Researcher: What surface does this nanobody cover on the stress-response A/B barrel domain-containing protein from Vibrio ishigakensis?

Target: MTIQHYVLFKLNDSVPSDEVARGMLPFVAKLSGIPGVLSATFSQNGFQRDGNFDLMLQVSLQDKSALETYIAHPIHKRFSAQIQPFIETKVKFDRVMG

Starting binder: QVQLVESGGGLVQAGGSLRLSCAASGSISSLDKIGWYRQAPGKQRELVAVITRRGYPGYADSVEGRSTISSDNAKNTVYLQLSSLKPEDTAVYYCNAIKISEENEDDFDDYWGQGTQVTVSS

Predicted starting complex, target first:
Amino acid sequence: MTIQHYVLFKLNDSVPSDEVARGMLPFVAKLSGIPGVLSATFSQNGFQRDGNFDLMLQVSLQDKSALETYIAHPIHKRFSAQIQPFIETKVKFDRVMG
Amino acid sequence: QVQLVESGGGLVQAGGSLRLSCAASGSISSLDKIGWYRQAPGKQRELVAVITRRGYPGYADSVEGRSTISSDNAKNTVYLQLSSLKPEDTAVYYCNAIKISEENEDDFDDYWGQGTQVTVSS
Repeated sequence: MTIQHYVLFKLNDSVPSDEVARGMLPFVAKLSGIPGVLSATFSQNGFQRDGNFDLMLQVSLQDKSALETYIAHPIHKRFSAQIQPFIETKVKFDRVMG
Repeated sequence: QVQLVESGGGLVQAGGSLRLSCAASGSISSLDKIGWYRQAPGKQRELVAVITRRGYPGYADSVEGRSTISSDNAKNTVYLQLSSLKPEDTAVYYCNAIKISEENEDDFDDYWGQGTQVTVSS
């Protein structure tokens, strides 16, 4: 049962989302190297509308065990450290597939 | 190759202030992020503050409201001003810089200073 792991980020008011996203590129690229990660996609929101968050991480994982490995993995921890100082709020959603 | 040298650490009383400096051997305007981590004895290294190439700061929750990171491109130096210091701020503070590869934005260079000790007495 593959897992689609979503994280939506609302950034602090003073930082442009494109500045944060550009600085995250190499850290996102390394997430695919974590065992059990099938894909990782990092996206900026296409529109600024009331209620929209700024950035989204989508990670496809082989199973629940891979999700647990991912969360504890040093590569994921480095990703988190690089974005955390710019985050106002984040929300997560895990979708179980097929 | 970028070399980073920290200074400004020392002993300070609780409630006091301190300014840390990180001098870079090359232009800081070419670095994608530069900032500060700290490591207390027996703890993992944690991010404190970071500034992006275009000058946007970010802060860890533990120092938000009591810290200011800034850059001086002419002096190739980044500063961290800490105020309202607490004993839990005692740590070795490390300067870190990230330079994303111009040839491949999926790669980066990671530079670390030697660290400077900050000790906050109660």

Modeller: A mostly helical patch, where nonpolar target residues such as Pro26, Phe27 and Phe86 lie alongside charged Glu19 and Arg78. Numbering is sequential along each chain, not by antibody convention. Every structure and binding outcome here is computed rather than measured.

Researcher: Binder Asp110, in CDR3, forms a salt bridge with target Arg78. Could D110E give the binder a tighter hold?

Modeller: Yes, a tighter hold is predicted, and this becomes the running best. Glu110 keeps the bridge, while binder Asp61 gains a hydrogen bond to target Gln84, perhaps through a small shift in seating.

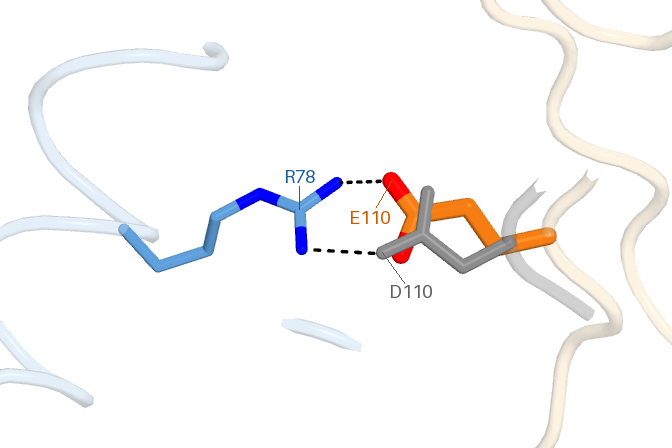
D110E beside target Arg78, with the old side chain gray, the new one orange and the target blue. Dashes in these pictures mark polar contacts in a single prediction; a bond that most other predictions lack is treated as absent in the text.

Researcher: Binder Pro57, in CDR2, grazes target Phe86. Would P57L bind less well than the running best?

Modeller: Yes, far less well in the prediction, so Pro57 stays. No reliable pose emerges, and that marginal contact doesn't explain the drop.

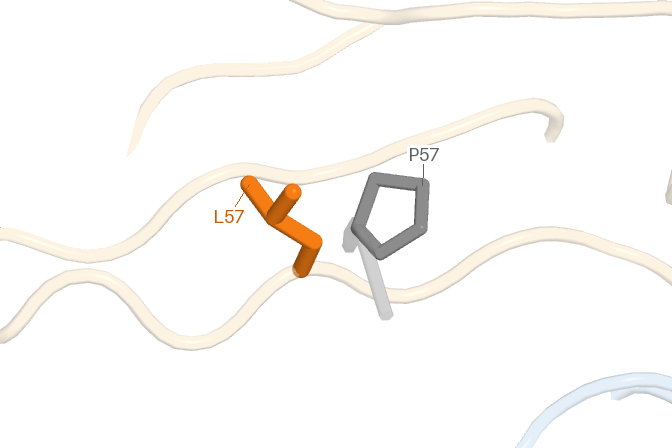
P57L, with no target residue near enough to draw.

Researcher: In CDR2, Thr52 hydrogen-bonds to target Glu19 and rests against it and Phe86, while binder Tyr56 covers target Ser14, Val15, Pro16 and Glu19. Would one anticipate weaker binding from T52R with Y56V?

Modeller: Yes, far weaker binding is anticipated. The complex is unresolved. Arginine may crowd the site, or valine cover too little, but this step can't separate them.

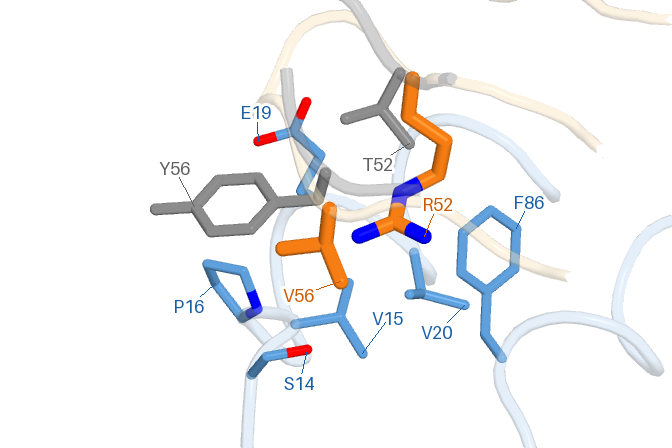
T52R and Y56V laid onto the earlier pose, near target Val15, Pro16, Glu19 and Phe86.

Researcher: Binder Asp107, in CDR3, just brushes target Pro26. Could D107E tighten the hold?

Modeller: No, the predicted hold stays similar, so Asp107 remains. Glutamate keeps the charge and is equally peripheral.

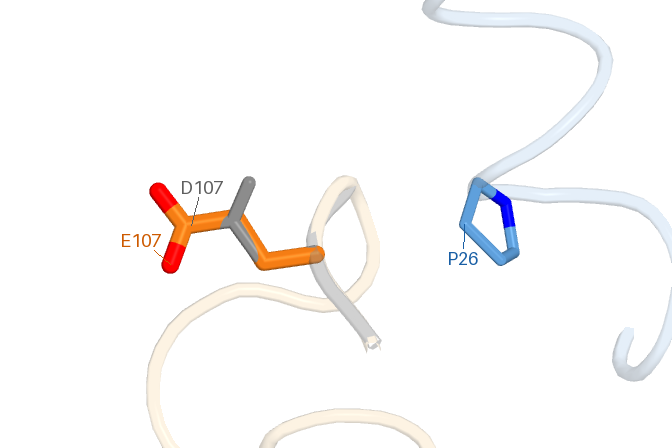
D107E beside target Pro26.

Researcher: Its neighbour Phe108 lies against target Pro26, Phe27 and Lys30. Would F108M bind less well?

Modeller: No, about as well by prediction, and Phe108 stays. Methionine loses target Lys30 but keeps the other two, suggesting that a flexible nonpolar chain can replace the ring.

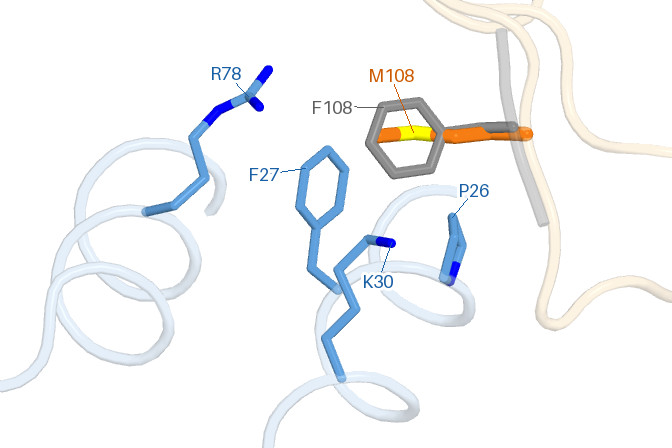
F108M with target Pro26, Phe27, Lys30 and Arg78.

Researcher: Binder Arg54, in CDR2, makes salt bridges with target Asp18 and Glu19, plus a backbone hydrogen bond to Glu19. Would one anticipate R54Y binding less well?

Modeller: Yes, much weaker binding is anticipated. There is no dependable pose, plausibly because neutral tyrosine cannot pair with those negative charges.

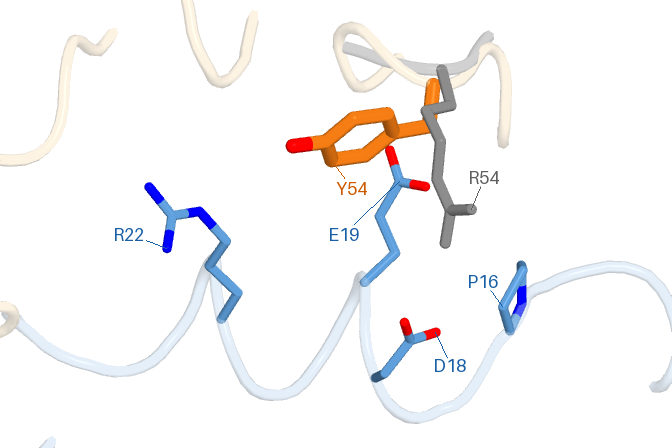
R54Y laid onto the earlier pose, near target Asp18, Glu19 and Arg22.

Researcher: CDR2's Gly58 skims target Pro85 and Phe86, and CDR3's Glu105 leans on target Leu25. Could G58S with E105D give a tighter hold?

Modeller: No, a far looser one is predicted. The binder's placement becomes uncertain. Added bulk at 58 or shorter reach at 105 could be responsible.

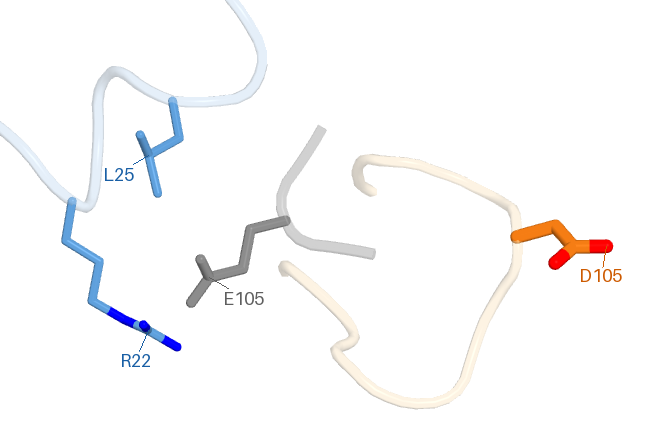
E105D laid onto the earlier pose, near target Arg22 and Leu25.

Researcher: Binder Lys33, in CDR1, touches target Gly23 and hydrogen-bonds to Gln82. Would K33F bind less well than the running best, which still carries only D110E?

Modeller: No, it is predicted to bind better, and the swap is kept. Phe33 nestles against target Gly23, Met24, Gln82 and Phe86. Covering this largely nonpolar spot probably outweighs the lost hydrogen bond and binder Arg54 now lying near the like-charged target Arg22.

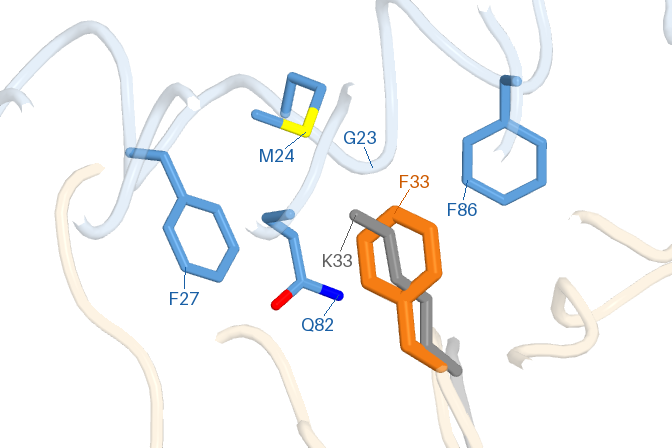
K33F among target Gly23, Met24, Phe27, Gln82 and Phe86.

Researcher: In CDR3, Ile100 contacts target Gly23 and Pro26, and binder Asp106 meets target Ala29. Would one anticipate weaker binding from I100Y with D106W?

Modeller: Yes, weaker binding is anticipated, so neither is kept. Yet Tyr100 adds a hydrogen bond to target Gly23's backbone, Trp106 also reaches target Leu25, and binder Tyr37 hydrogen-bonds to target Arg78. These gains leave the decline unexplained.

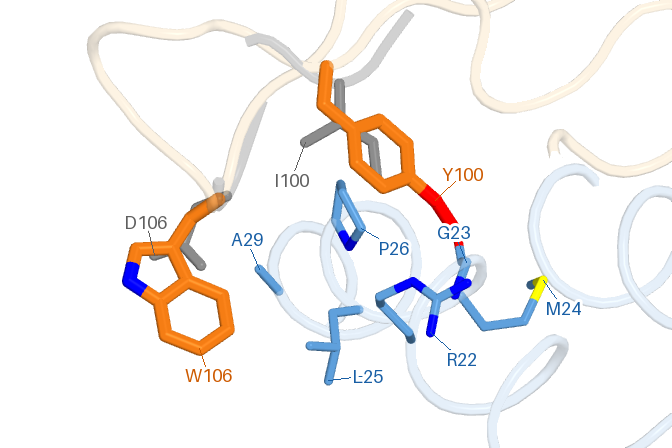
I100Y and D106W near target Gly23, Leu25, Pro26 and Ala29.

Researcher: Binder Thr52 still engages target Glu19 and Phe86, and binder Tyr56 covers target Val15, Pro16 and Glu19. Could T52I with Y56D tighten the hold?

Modeller: No, the computed hold is far looser. No trustworthy pose appears. Isoleucine lacks threonine's hydroxyl, and aspartate might repel target Glu19; either could matter.

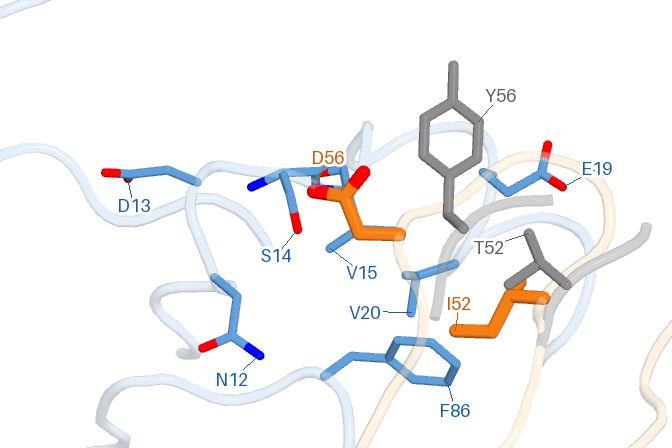
T52I and Y56D laid onto the earlier pose, near target Ser14, Val15, Glu19 and Phe86.

Researcher: Binder Asp107 now lightly touches target Pro26 and Lys30. Would D107E bind less well with Phe33 present?

Modeller: No, about as well is the prediction, and it isn't adopted. Glu107 brushes only target Pro26, so the extra length seems to offer little.

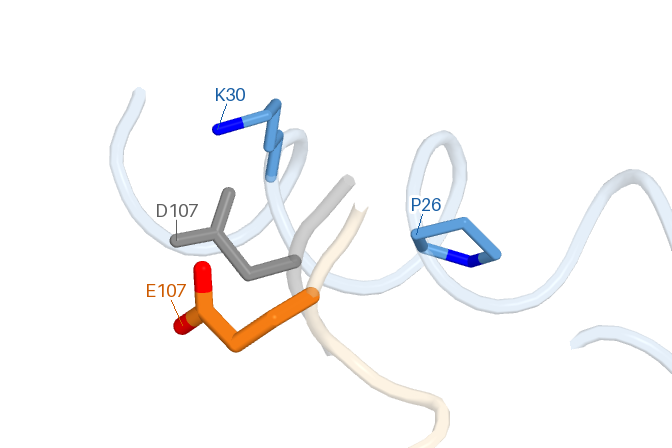
D107E near target Pro26 and Lys30.

Researcher: Would one anticipate weaker binding from D107V, which removes the charge beside those same target residues?

Modeller: No, comparable binding is anticipated, and Asp107 stays. Valine also just grazes target Pro26, suggesting the charge contributes little here.

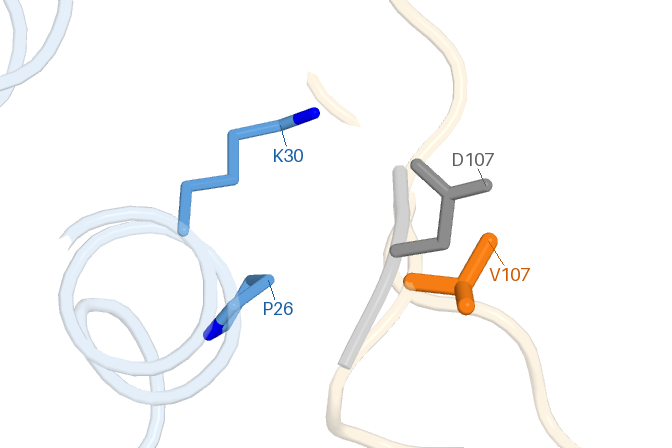
D107V near target Pro26 and Lys30.

Researcher: Could T52H alone give a tighter hold, replacing the threonine that hydrogen-bonds to target Glu19 and touches Phe86?

Modeller: No, a far looser hold is predicted. His52 touches target Glu19 but loses the hydrogen bond and the Phe86 contact. Binder Arg54 loses its backbone bond to Glu19, and binder Phe33 leaves target Gln82. The ring probably doesn't fit.

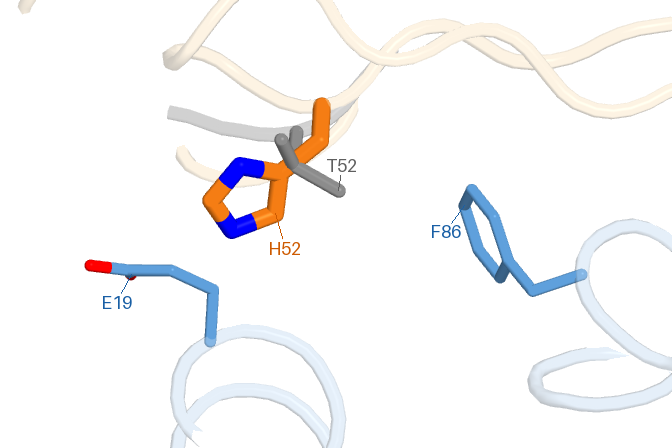
T52H with target Glu19 and Phe86.

Researcher: Would Y56Q alone bind less well, replacing the ring over target Val15, Pro16 and Glu19?

Modeller: Yes, far less well, as modelled. Gln56 retains only target Pro16, and binder Arg54 loses its salt bridge to target Glu19. The broad ring likely both covers this surface and steadies the loop.

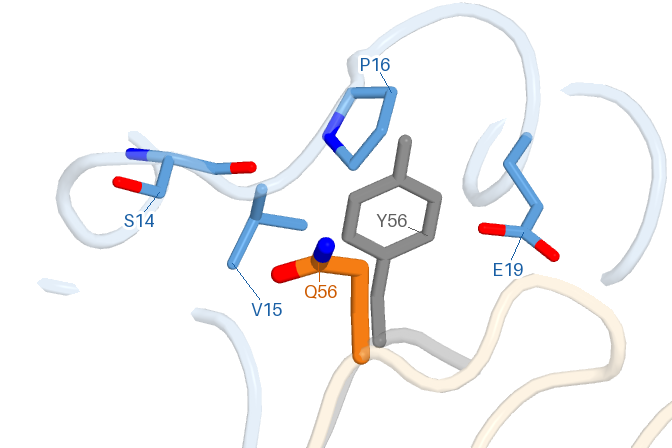
Y56Q with target Ser14, Val15, Pro16 and Glu19.

Researcher: Binder Gly58 scarcely reaches target Pro85 and Phe86, while CDR3's Ile98 sits on target Phe27. Would one anticipate weaker binding from G58V with I98T?

Modeller: Yes, far weaker binding is anticipated. Val58 presses on both target residues and Thr98 still meets Phe27. Binder Asp32 gains contact with target Gly23 as binder Ile100 loses it, and binder Tyr59 loses its backbone hydrogen bond to target Pro85. Valine may wedge the backbones apart, though neither swap is isolated.

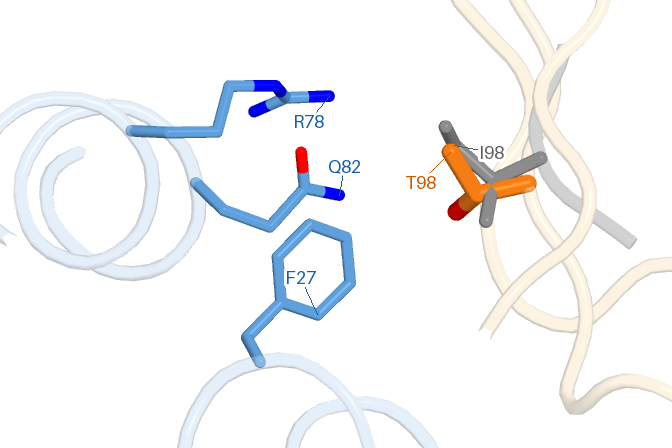
I98T with target Phe27, Arg78 and Gln82.

Researcher: Binder Pro57 still grazes target Phe86, and binder Glu110 pairs with target Arg78. Could P57L with E110D tighten the hold?

Modeller: Yes, a tighter hold is predicted, and both join the running best. Asp110 keeps the bridge, and Leu57 only brushes target Ser14 and Phe86. In the framework, Tyr37 gains a hydrogen bond to target Arg78 and contact with Ala81, while binder Gln44 meets target Lys77. Since P57L fares badly earlier, its effect seems to depend on Phe33, Asp110 or both.

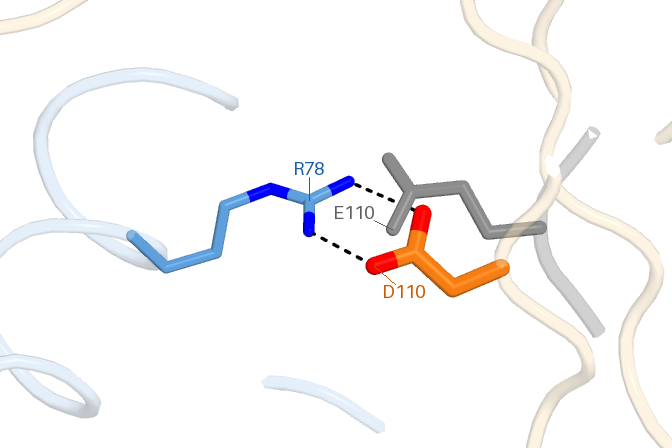
E110D beside target Arg78.

Researcher: Binder Asn96, in CDR3, hydrogen-bonds to target Arg78. Would N96W bind less well?

Modeller: Yes, far less well by prediction, so Asn96 stays. Trp96 trades that bond for contact with target Gln82. Binder Phe33, Tyr37 and Gln44 lose target Met24, Ala81 and Lys77 respectively, suggesting the bulky ring displaces the binder.

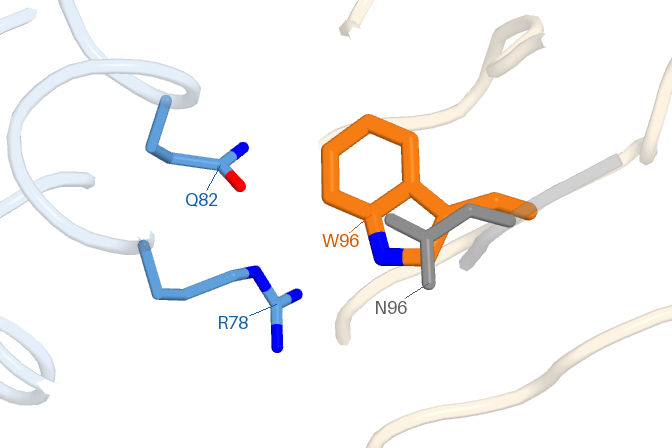
N96W with target Arg78 and Gln82.

Researcher: Which design comes out best overall?

Modeller: The one carrying K33F and P57L, with position 110 back to aspartate. It has a confidently modelled interface and is predicted to bind far better than the start.

Final binder: QVQLVESGGGLVQAGGSLRLSCAASGSISSLDFIGWYRQAPGKQRELVAVITRRGYLGYADSVEGRSTISSDNAKNTVYLQLSSLKPEDTAVYYCNAIKISEENEDDFDDYWGQGTQVTVSS

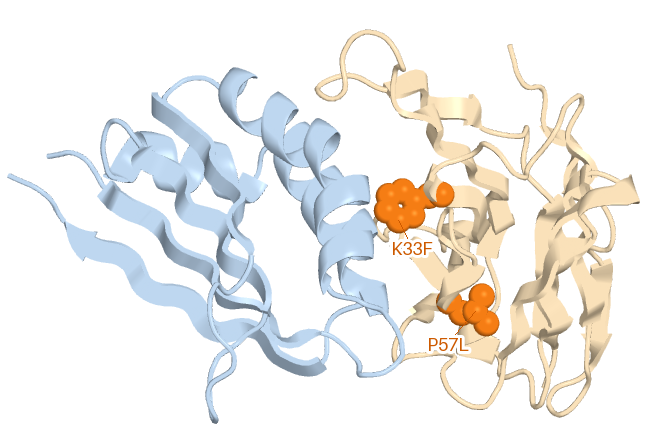
The final complex, target pale blue and binder pale orange, with the K33F and P57L side chains as orange spheres.

Researcher: What does this target want from a binder?

Modeller: The predictions favor an aromatic ring at binder position 33, over target Gly23, Met24 and Phe86. Around target Glu19, they favor the binder's small, hydrogen-bonding Thr52, positive Arg54 and broad Tyr56. Target Arg78 suits an acid at binder position 110, supported by hydrogen bonds from Tyr37 and Asn96. Nonpolar binder residues at 98, 100 and 108 cover target Pro26 and Phe27, with methionine tolerated at 108. Binder position 107 is permissive, while leucine at 57 depends on context.

They disfavor bulk at binder positions 52 and 96, losing Arg54 or Tyr56, and possibly any side chain at 58, though that evidence comes only from paired swaps. Extra contacts alone do not ensure better predicted binding.